An arginine that projects from a helix, with lysines just before it and a glutamate just after, is the most distinctive residue of the site considered here. The target is a DUF2292 domain-containing protein from Pectinatus, possibly a single domain of it, and the binder is a nanobody (VHH) of 123 residues. All structures and effects described are predictions, and none rests on a binding measurement.

Target sequence: MVNGKNAAALSKINSSAMKIIKKLLREVFHGEITLIVQNSCLIQVERNEKIRLADIAKYDQYAAKAALIDYAPVCRKIQQEFSDLEYGNIVVIIKSGRVVQVERTEKHRFQGFTGMDGEGI

Starting nanobody: QVQLVESGGGLVQAGGSLRLSCAASGRTFSIPVMGWFRQAPGKERESVAAISLRGGTAHYADSVKGRFTISRDNSKNTVYLQMNSLKPEDTAVYYCAAIGRSYDIYDPDDDYWGQGTQVTVSS

Predicted starting complex, target first:
């Protein structure tokens, strides 16, 4: 069994979406990239970028340095966190042009508490 | 949209020098970064050097720091890689790349690559 889960339930981020994520990883120097997951599908990528005015002179350096970074390890981590996520978010936190954290939030719905919303409609 | 043509490769003895050129043509006015990458037989492609076209700031892989210099001539849309103190392990196909930004919604896959130029360093 791959990573201790049923292999048939594991999901992959499609190549077009991964290309977008890779481009954002090179371009965001301070902030977050949020991957929104519903029904085991990546449905939205959000870019929350902070432009630090005190660092304007450094953005040239960040851009040149980012072009040399091998993002394959970060992309593998993102894929690992995505592979068994049905609902929730993956947040990539970037400081000074470096990925410093990848966070995962799982959302769980109480199945037994949906009657009031679904009745009589 | 952007075409990149590398030149300047060849055969050189260890300790020697070569200068690579990469001329960009087409829609070049918005390219933020250009760089050099290399791939040796049987190995993954690796980064070598990059330069910001706006500010001219360069960054280098550790393996080439102090030996290689990247530079630009924006009037000719050209970047150069001066390679000094060459070693046999520098032998590779060298590729020029123009690295775009995701905010170009008309071309979201806007990294452009040259065809490559062979550099061979004999011992």

Residues are numbered sequentially along each chain, not by an antibody scheme. At the start, the nanobody's CDR3 lies against the helix bearing target Lys23, Leu24, Arg26 and Glu27. CDR2, with CDR1 Val33 and framework Ser47, covers a second helical stretch from target Asp60 to Leu68. Each step edits the nanobody and is compared with the incumbent, the best design up to that point.

Step 1 combines p.Thr57Met in CDR2 with p.Gly100Ile in CDR3, and predicted affinity is essentially unchanged. Thr57 hydrogen-bonds to target Asp60 through both side chain and backbone, whereas Met57 only rests against target Gln61. Binder Ser52 and Gly56 lose their bonds to Asp60 as well. In CDR3, the Ile100 backbone bonds to target Lys23 and new salt bridges form, although binder Arg101 approaches the like charge of target Arg47. Gains and losses may cancel, and neither edit is kept.

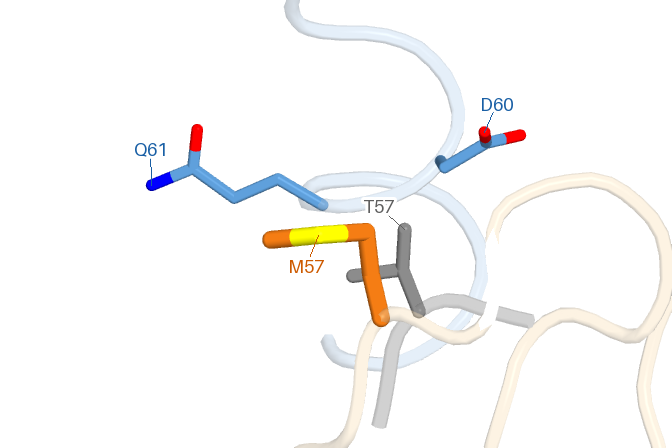
The p.Thr57Met edit beside target Asp60 and Gln61, with the old side chain in gray, the new one in orange and target residues in blue. Here and below, any dashes link polar atoms that lie close in one sampled model; the text counts only contacts that most of the models share.

Step 2 introduces p.Val33Trp in CDR1 with p.Ala50Val and p.His59Leu in CDR2, and the variant underperforms by a wide margin in silico. In the incumbent, Val33 touches target Ala63, Ala50 sits against Ala64 and Leu68, and His59 spans Ala64, Lys65 and Leu68. The variant cannot be placed on the target with confidence. Larger side chains may crowd this closely fitted helix face, but no single edit can be blamed, and the set is dropped.

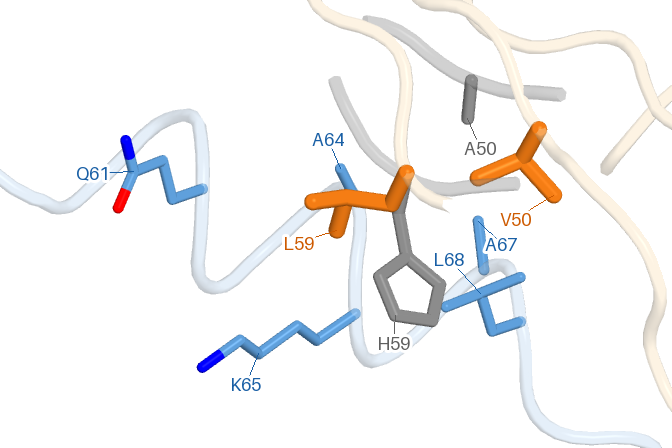
The p.His59Leu and p.Ala50Val edits with target Gln61, Ala64, Lys65, Ala67 and Leu68.

In step 3, CDR3 receives p.Ile99Phe, p.Pro108Thr and p.Asp110Ser, and predicted affinity increases. Ile99 lies against target Arg26 alone, while Phe99 also reaches Ala67 and so links the two helical stretches. An aromatic ring is well suited to lying along an arginine side chain. Pro108 and Asp110 only graze target Lys23, whereas the Thr108 backbone and Ser110 both hydrogen-bond to it. CDR2 gives up a little contact with target Asp60 and Ala64. The credit cannot be divided, and all three edits enter the incumbent.

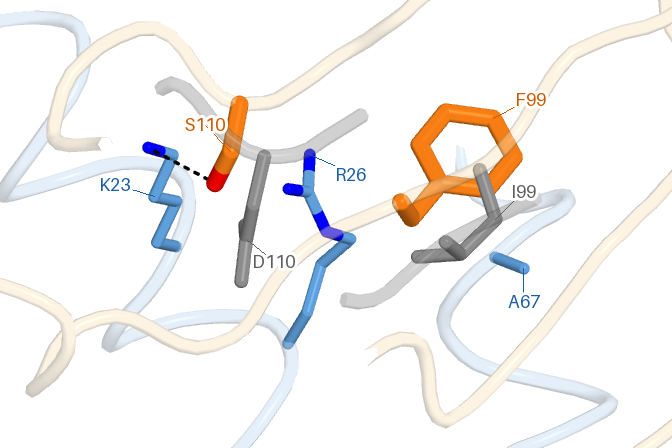
The p.Ile99Phe and p.Asp110Ser edits with target Lys23, Arg26 and Ala67.

Step 4 tests p.His59Leu alone, with a negative predicted effect. Leu59 still meets target Ala64 and Lys65 but loses the contact that histidine makes with Leu68. The flat, polar imidazole may fit this partly polar border better than a branched hydrocarbon does. The loss is milder than in step 2, which suggests that the other edits contributed there, although the background also differs. His59 stays.

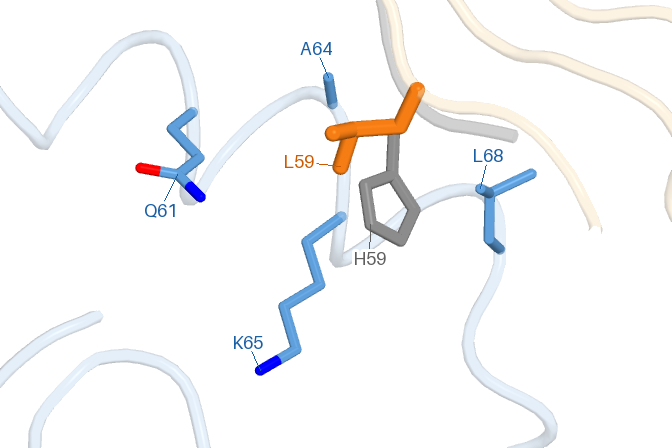
The p.His59Leu edit with target Gln61, Ala64, Lys65 and Leu68.

Step 5 pairs p.Gly100Pro with p.Asp111Glu in CDR3, and the variant outperforms the incumbent in silico. The edited residues' own contacts do not explain this: position 100 remains at the fringe of the interface, and Glu111 lacks the salt bridge that Asp111 makes with target Arg26. The surroundings shift instead. Binder Phe37, in the framework, now meets target Leu68, and Ser110 settles against target Lys19. The backbone of binder Asp109 bonds to target Lys23 in place of Thr108 and Ser110. Proline may restrain the loop in a useful shape, and both edits are carried forward.

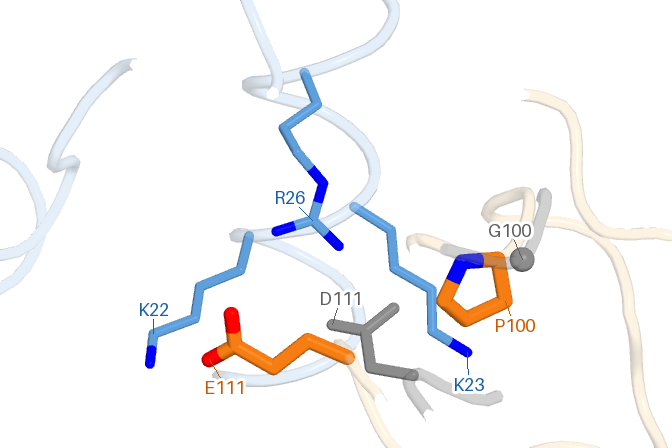
The p.Gly100Pro and p.Asp111Glu edits with target Lys22, Lys23 and Arg26.

With p.Pro100Asn and p.Ser110Gly in step 6, predicted affinity decreases. Ser110 lies against target Lys19 and Lys22 and bonds to Arg26 through its backbone, while Gly110 keeps only glancing contact. Asn100 is as peripheral as the proline. The contacts of binder Phe37 and Asp109 gained in step 5 disappear, and a salt bridge from Glu111 to target Arg26 does not make up for the losses. Both edits allow more backbone freedom and may loosen CDR3. Neither is retained.

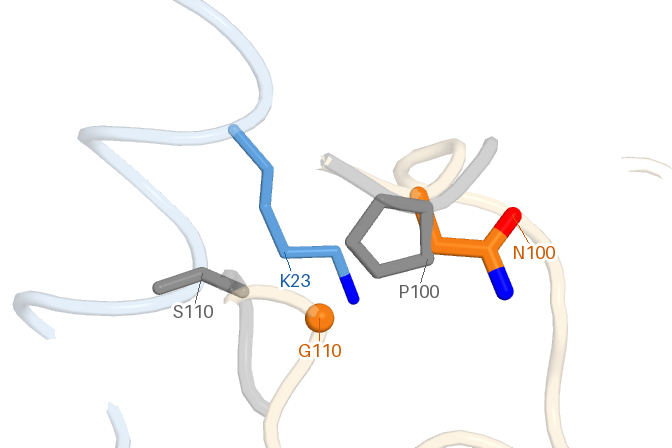
The p.Ser110Gly and p.Pro100Asn edits near target Lys23, with the old binder laid onto the new pose.

Step 7 makes p.Gly56Met in CDR2 with p.Pro100Asn and p.Asp104Ser in CDR3, and the predicted effect is strongly negative. The original residues contact the target only lightly, Gly56 at Asp60 and the other two around Lys23, yet the variant has no reliable bound arrangement. These contacts offer little explanation. Glycine and proline often determine loop shape, so the cost may be conformational. The incumbent stands.

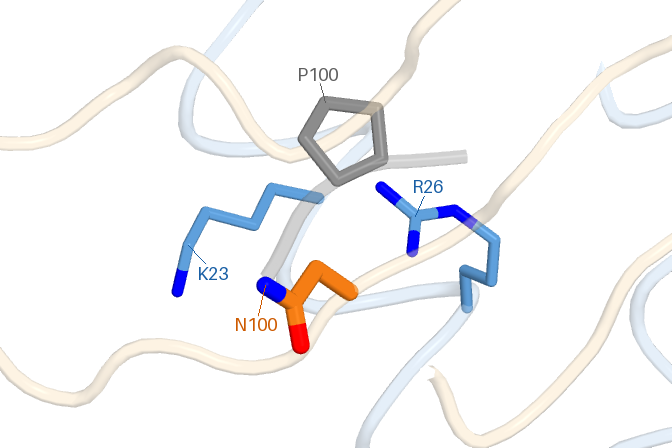
The p.Pro100Asn edit with target Lys23 and Arg26.

Step 8 is the single edit p.Phe99Glu, and predicted affinity decreases sharply. The phenyl ring bridges target Arg26 and Ala67, and with glutamate no confident complex emerges. A carboxylate could in principle pair with the arginine, but this position appears to need nonpolar surface, and a charge enclosed beside an alanine would be costly to desolvate. Phe99 is kept.

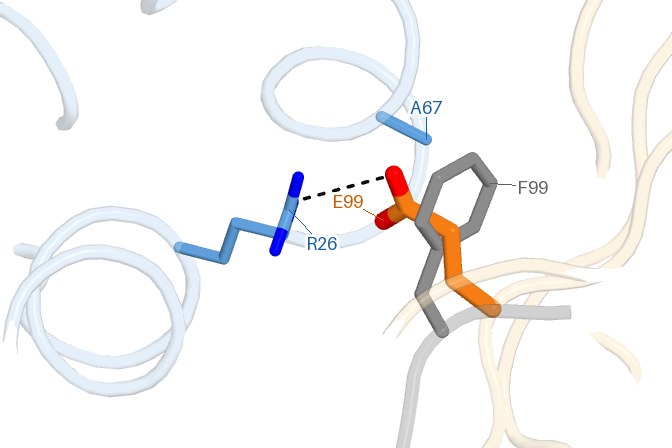
The p.Phe99Glu edit with target Arg26 and Ala67.

For p.Ser52Val, the CDR2 edit of step 9, the predicted effect is positive. Ser52 offers a hydrogen bond to target Asp60, whereas Val52 fits against Asp60, Ala63 and Ala64. Binder Thr57 loses its bonds to Asp60 and Val33 eases away from Ala63, while Glu111 gains a salt bridge with target Arg26. Covering the alanines with a compact hydrophobic group appears to be worth more than hydrogen bonds for which water competes. Val52 joins the incumbent.

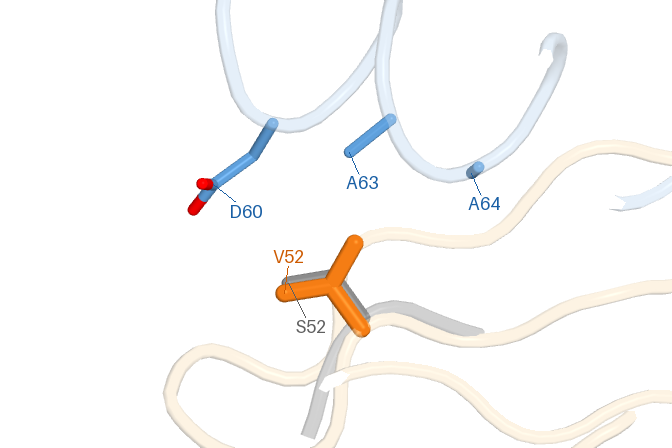
The p.Ser52Val edit with target Asp60, Ala63 and Ala64.

Step 10 introduces p.Thr57Asp nearby, and the variant markedly underperforms in silico. Thr57 rests on target Asp60 and Gln61, but Asp57 retains only a slight touch of Gln61. Val52 loses the two alanines to binder Val33, Phe37 leaves target Leu68, and framework Glu44 comes close to the like charge of target Asp70. Repulsion between Asp57 and target Asp60 is a plausible cause, consistent with the tolerance of uncharged methionine in the paired edits of step 1. The edit is discarded.

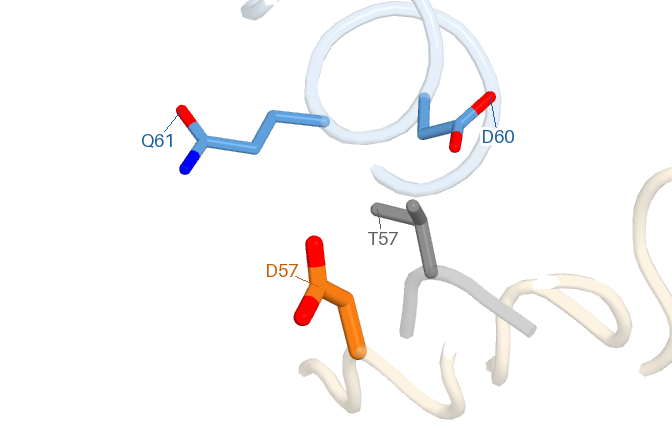
The p.Thr57Asp edit with target Asp60 and Gln61.

Step 11, p.Arg101Ile in CDR3, leaves predicted affinity about where it was. Arginine and isoleucine alike only brush target Lys23 and Glu27. Since exchanging a charge for a hydrocarbon makes so little difference, this side chain probably contributes little to the interface. The incumbent keeps Arg101.

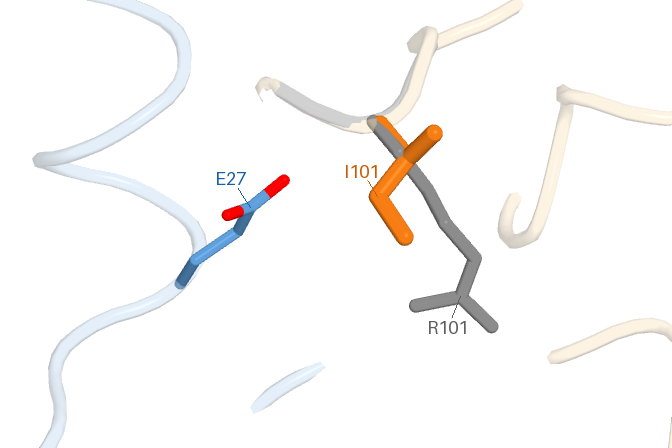
The p.Arg101Ile edit near target Glu27.

Step 12 combines p.Val33Leu, p.Phe99Leu and p.Ser102Leu, with a large decrease in predicted affinity. Leu33 gains contact with target Ala63, but Leu99 holds only Ala67 and releases Arg26. Leu102 adds target Ile20 to its neighbors and preserves the backbone bond to Glu27, yet it cannot make the serine hydroxyl's bonds to target Glu27 and Arg47. Binder Phe37 also leaves Leu68. The added hydrophobic contact evidently does not offset these losses, whose separate costs are unknown. None of the edits is adopted.

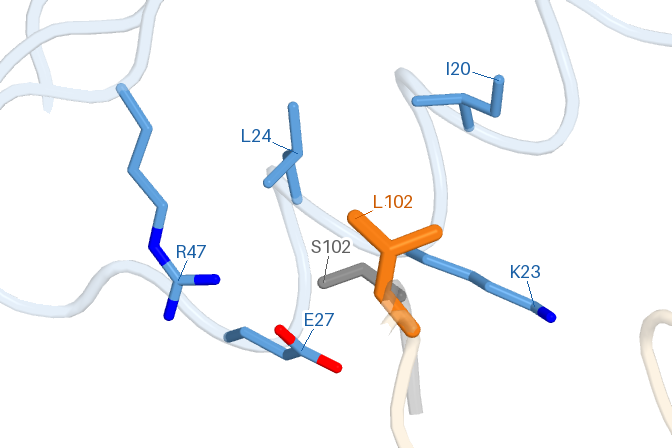
The p.Ser102Leu edit with target Ile20, Lys23, Leu24, Glu27 and Arg47.

In step 13, p.Pro100Ser is made alone, and the predicted effect is large and negative. Proline itself scarcely touches the target, and serine makes no persistent contact. The telling change is at binder Ser102, which loses its seat on target Lys23 and Leu24 and a hydrogen bond to Glu27. This supports the inference that, in the present loop, Pro100 positions its neighbors, and it agrees with both variants carrying Asn100. The proline remains.

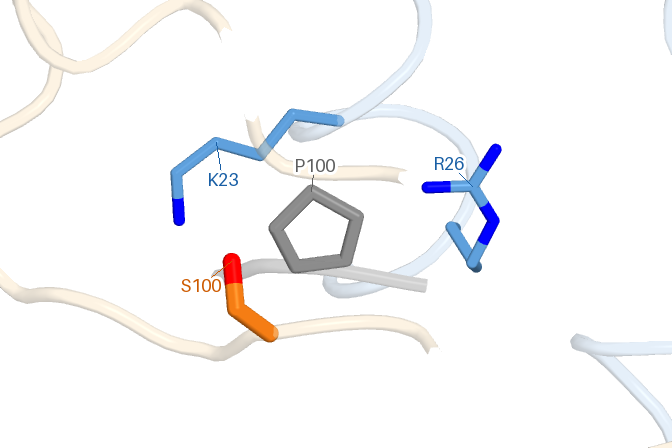
The p.Pro100Ser edit with target Lys23 and Arg26.

Step 14 applies p.Phe99Trp, p.Arg101Ile and p.Ser102Asn, and the variant underperforms badly in silico. Trp99 preserves the contacts with target Arg26 and Ala67, but neither Ile101 nor Asn102 stays on the target. Binder Asp107 loses its backbone bond to target Lys23, and Ser110 leaves Lys19 and Lys22. Because p.Arg101Ile alone is neutral, the likelier causes are the bulkier ring, the loss of the serine, or both. The incumbent is unchanged.

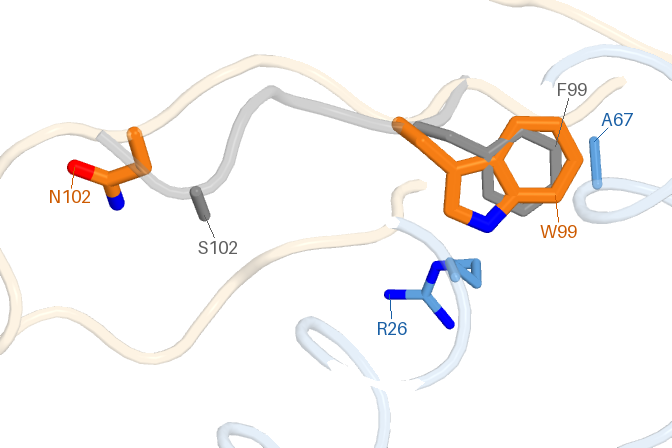
The p.Ser102Asn and p.Phe99Trp edits with target Arg26 and Ala67, with the old binder laid onto the new pose.

Step 15 joins p.Phe99Leu with p.Ser102Lys, and predicted affinity decreases steeply. Phe99 and Ser102 together hold target Lys23, Leu24, Arg26, Glu27, Arg47 and Ala67, and without them the binder finds no dependable placement. Lysine might pair with Glu27, but it would also bring a long, positive side chain near Lys23 and Arg47. The two effects cannot be separated, and both edits are set aside.

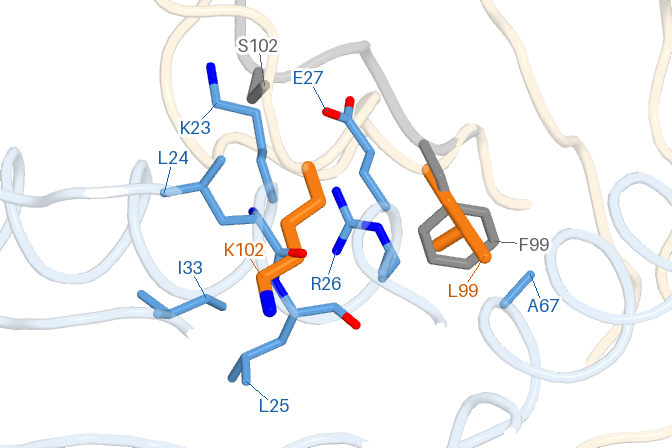
The p.Ser102Lys and p.Phe99Leu edits near target Lys23, Leu24, Arg26, Glu27 and Ala67, with the variant laid onto the earlier design's pose.

The best design overall is the incumbent from step 9, carrying p.Ser52Val, p.Ile99Phe, p.Gly100Pro, p.Pro108Thr, p.Asp110Ser and p.Asp111Glu. It far outperforms the starting nanobody in silico, and its interface is modelled with confidence.

Final nanobody: QVQLVESGGGLVQAGGSLRLSCAASGRTFSIPVMGWFRQAPGKERESVAAIVLRGGTAHYADSVKGRFTISRDNSKNTVYLQMNSLKPEDTAVYYCAAFPRSYDIYDTDSEYWGQGTQVTVSS

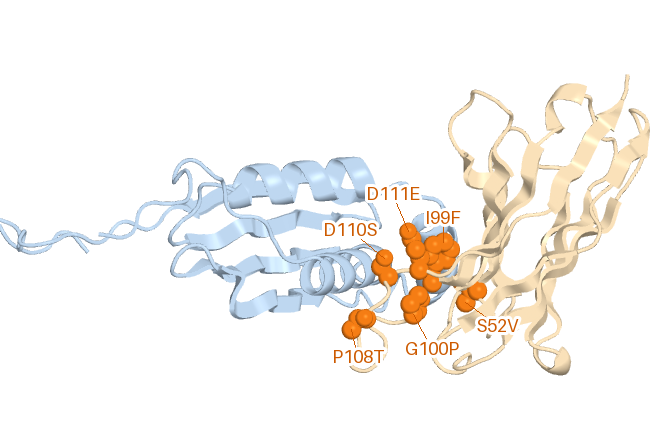
The whole final complex, with the target in pale blue, the binder in pale orange and side chains that differ from the start as orange spheres.

Against this target, the predictions favor compact nonpolar coverage of Ala63, Ala64 and Leu68, supplied by binder Val52 and Ala50 with framework Phe37 and Ser47. At the polar border they favor uncharged Thr57 beside target Asp60, and His59, which hydrogen-bonds to target Gln61 in the final complex. In CDR3 they favor phenylalanine at 99 between target Arg26 and Ala67, with proline at 100, probably for loop shape. A small hydroxyl side chain at 102 suits target Glu27 and Arg47, although it was only ever replaced alongside other edits. The basic helix is met by binder Ser110 and by salt bridges from Asp109 to target Lys19 and from Glu111 to target Arg26, while position 101 appears permissive. The predictions disfavor acidic residues at 57 or 99, leucine at 59, replacement of Pro100 with a more flexible polar residue, and combinations that add bulk at 33, 50 or 102.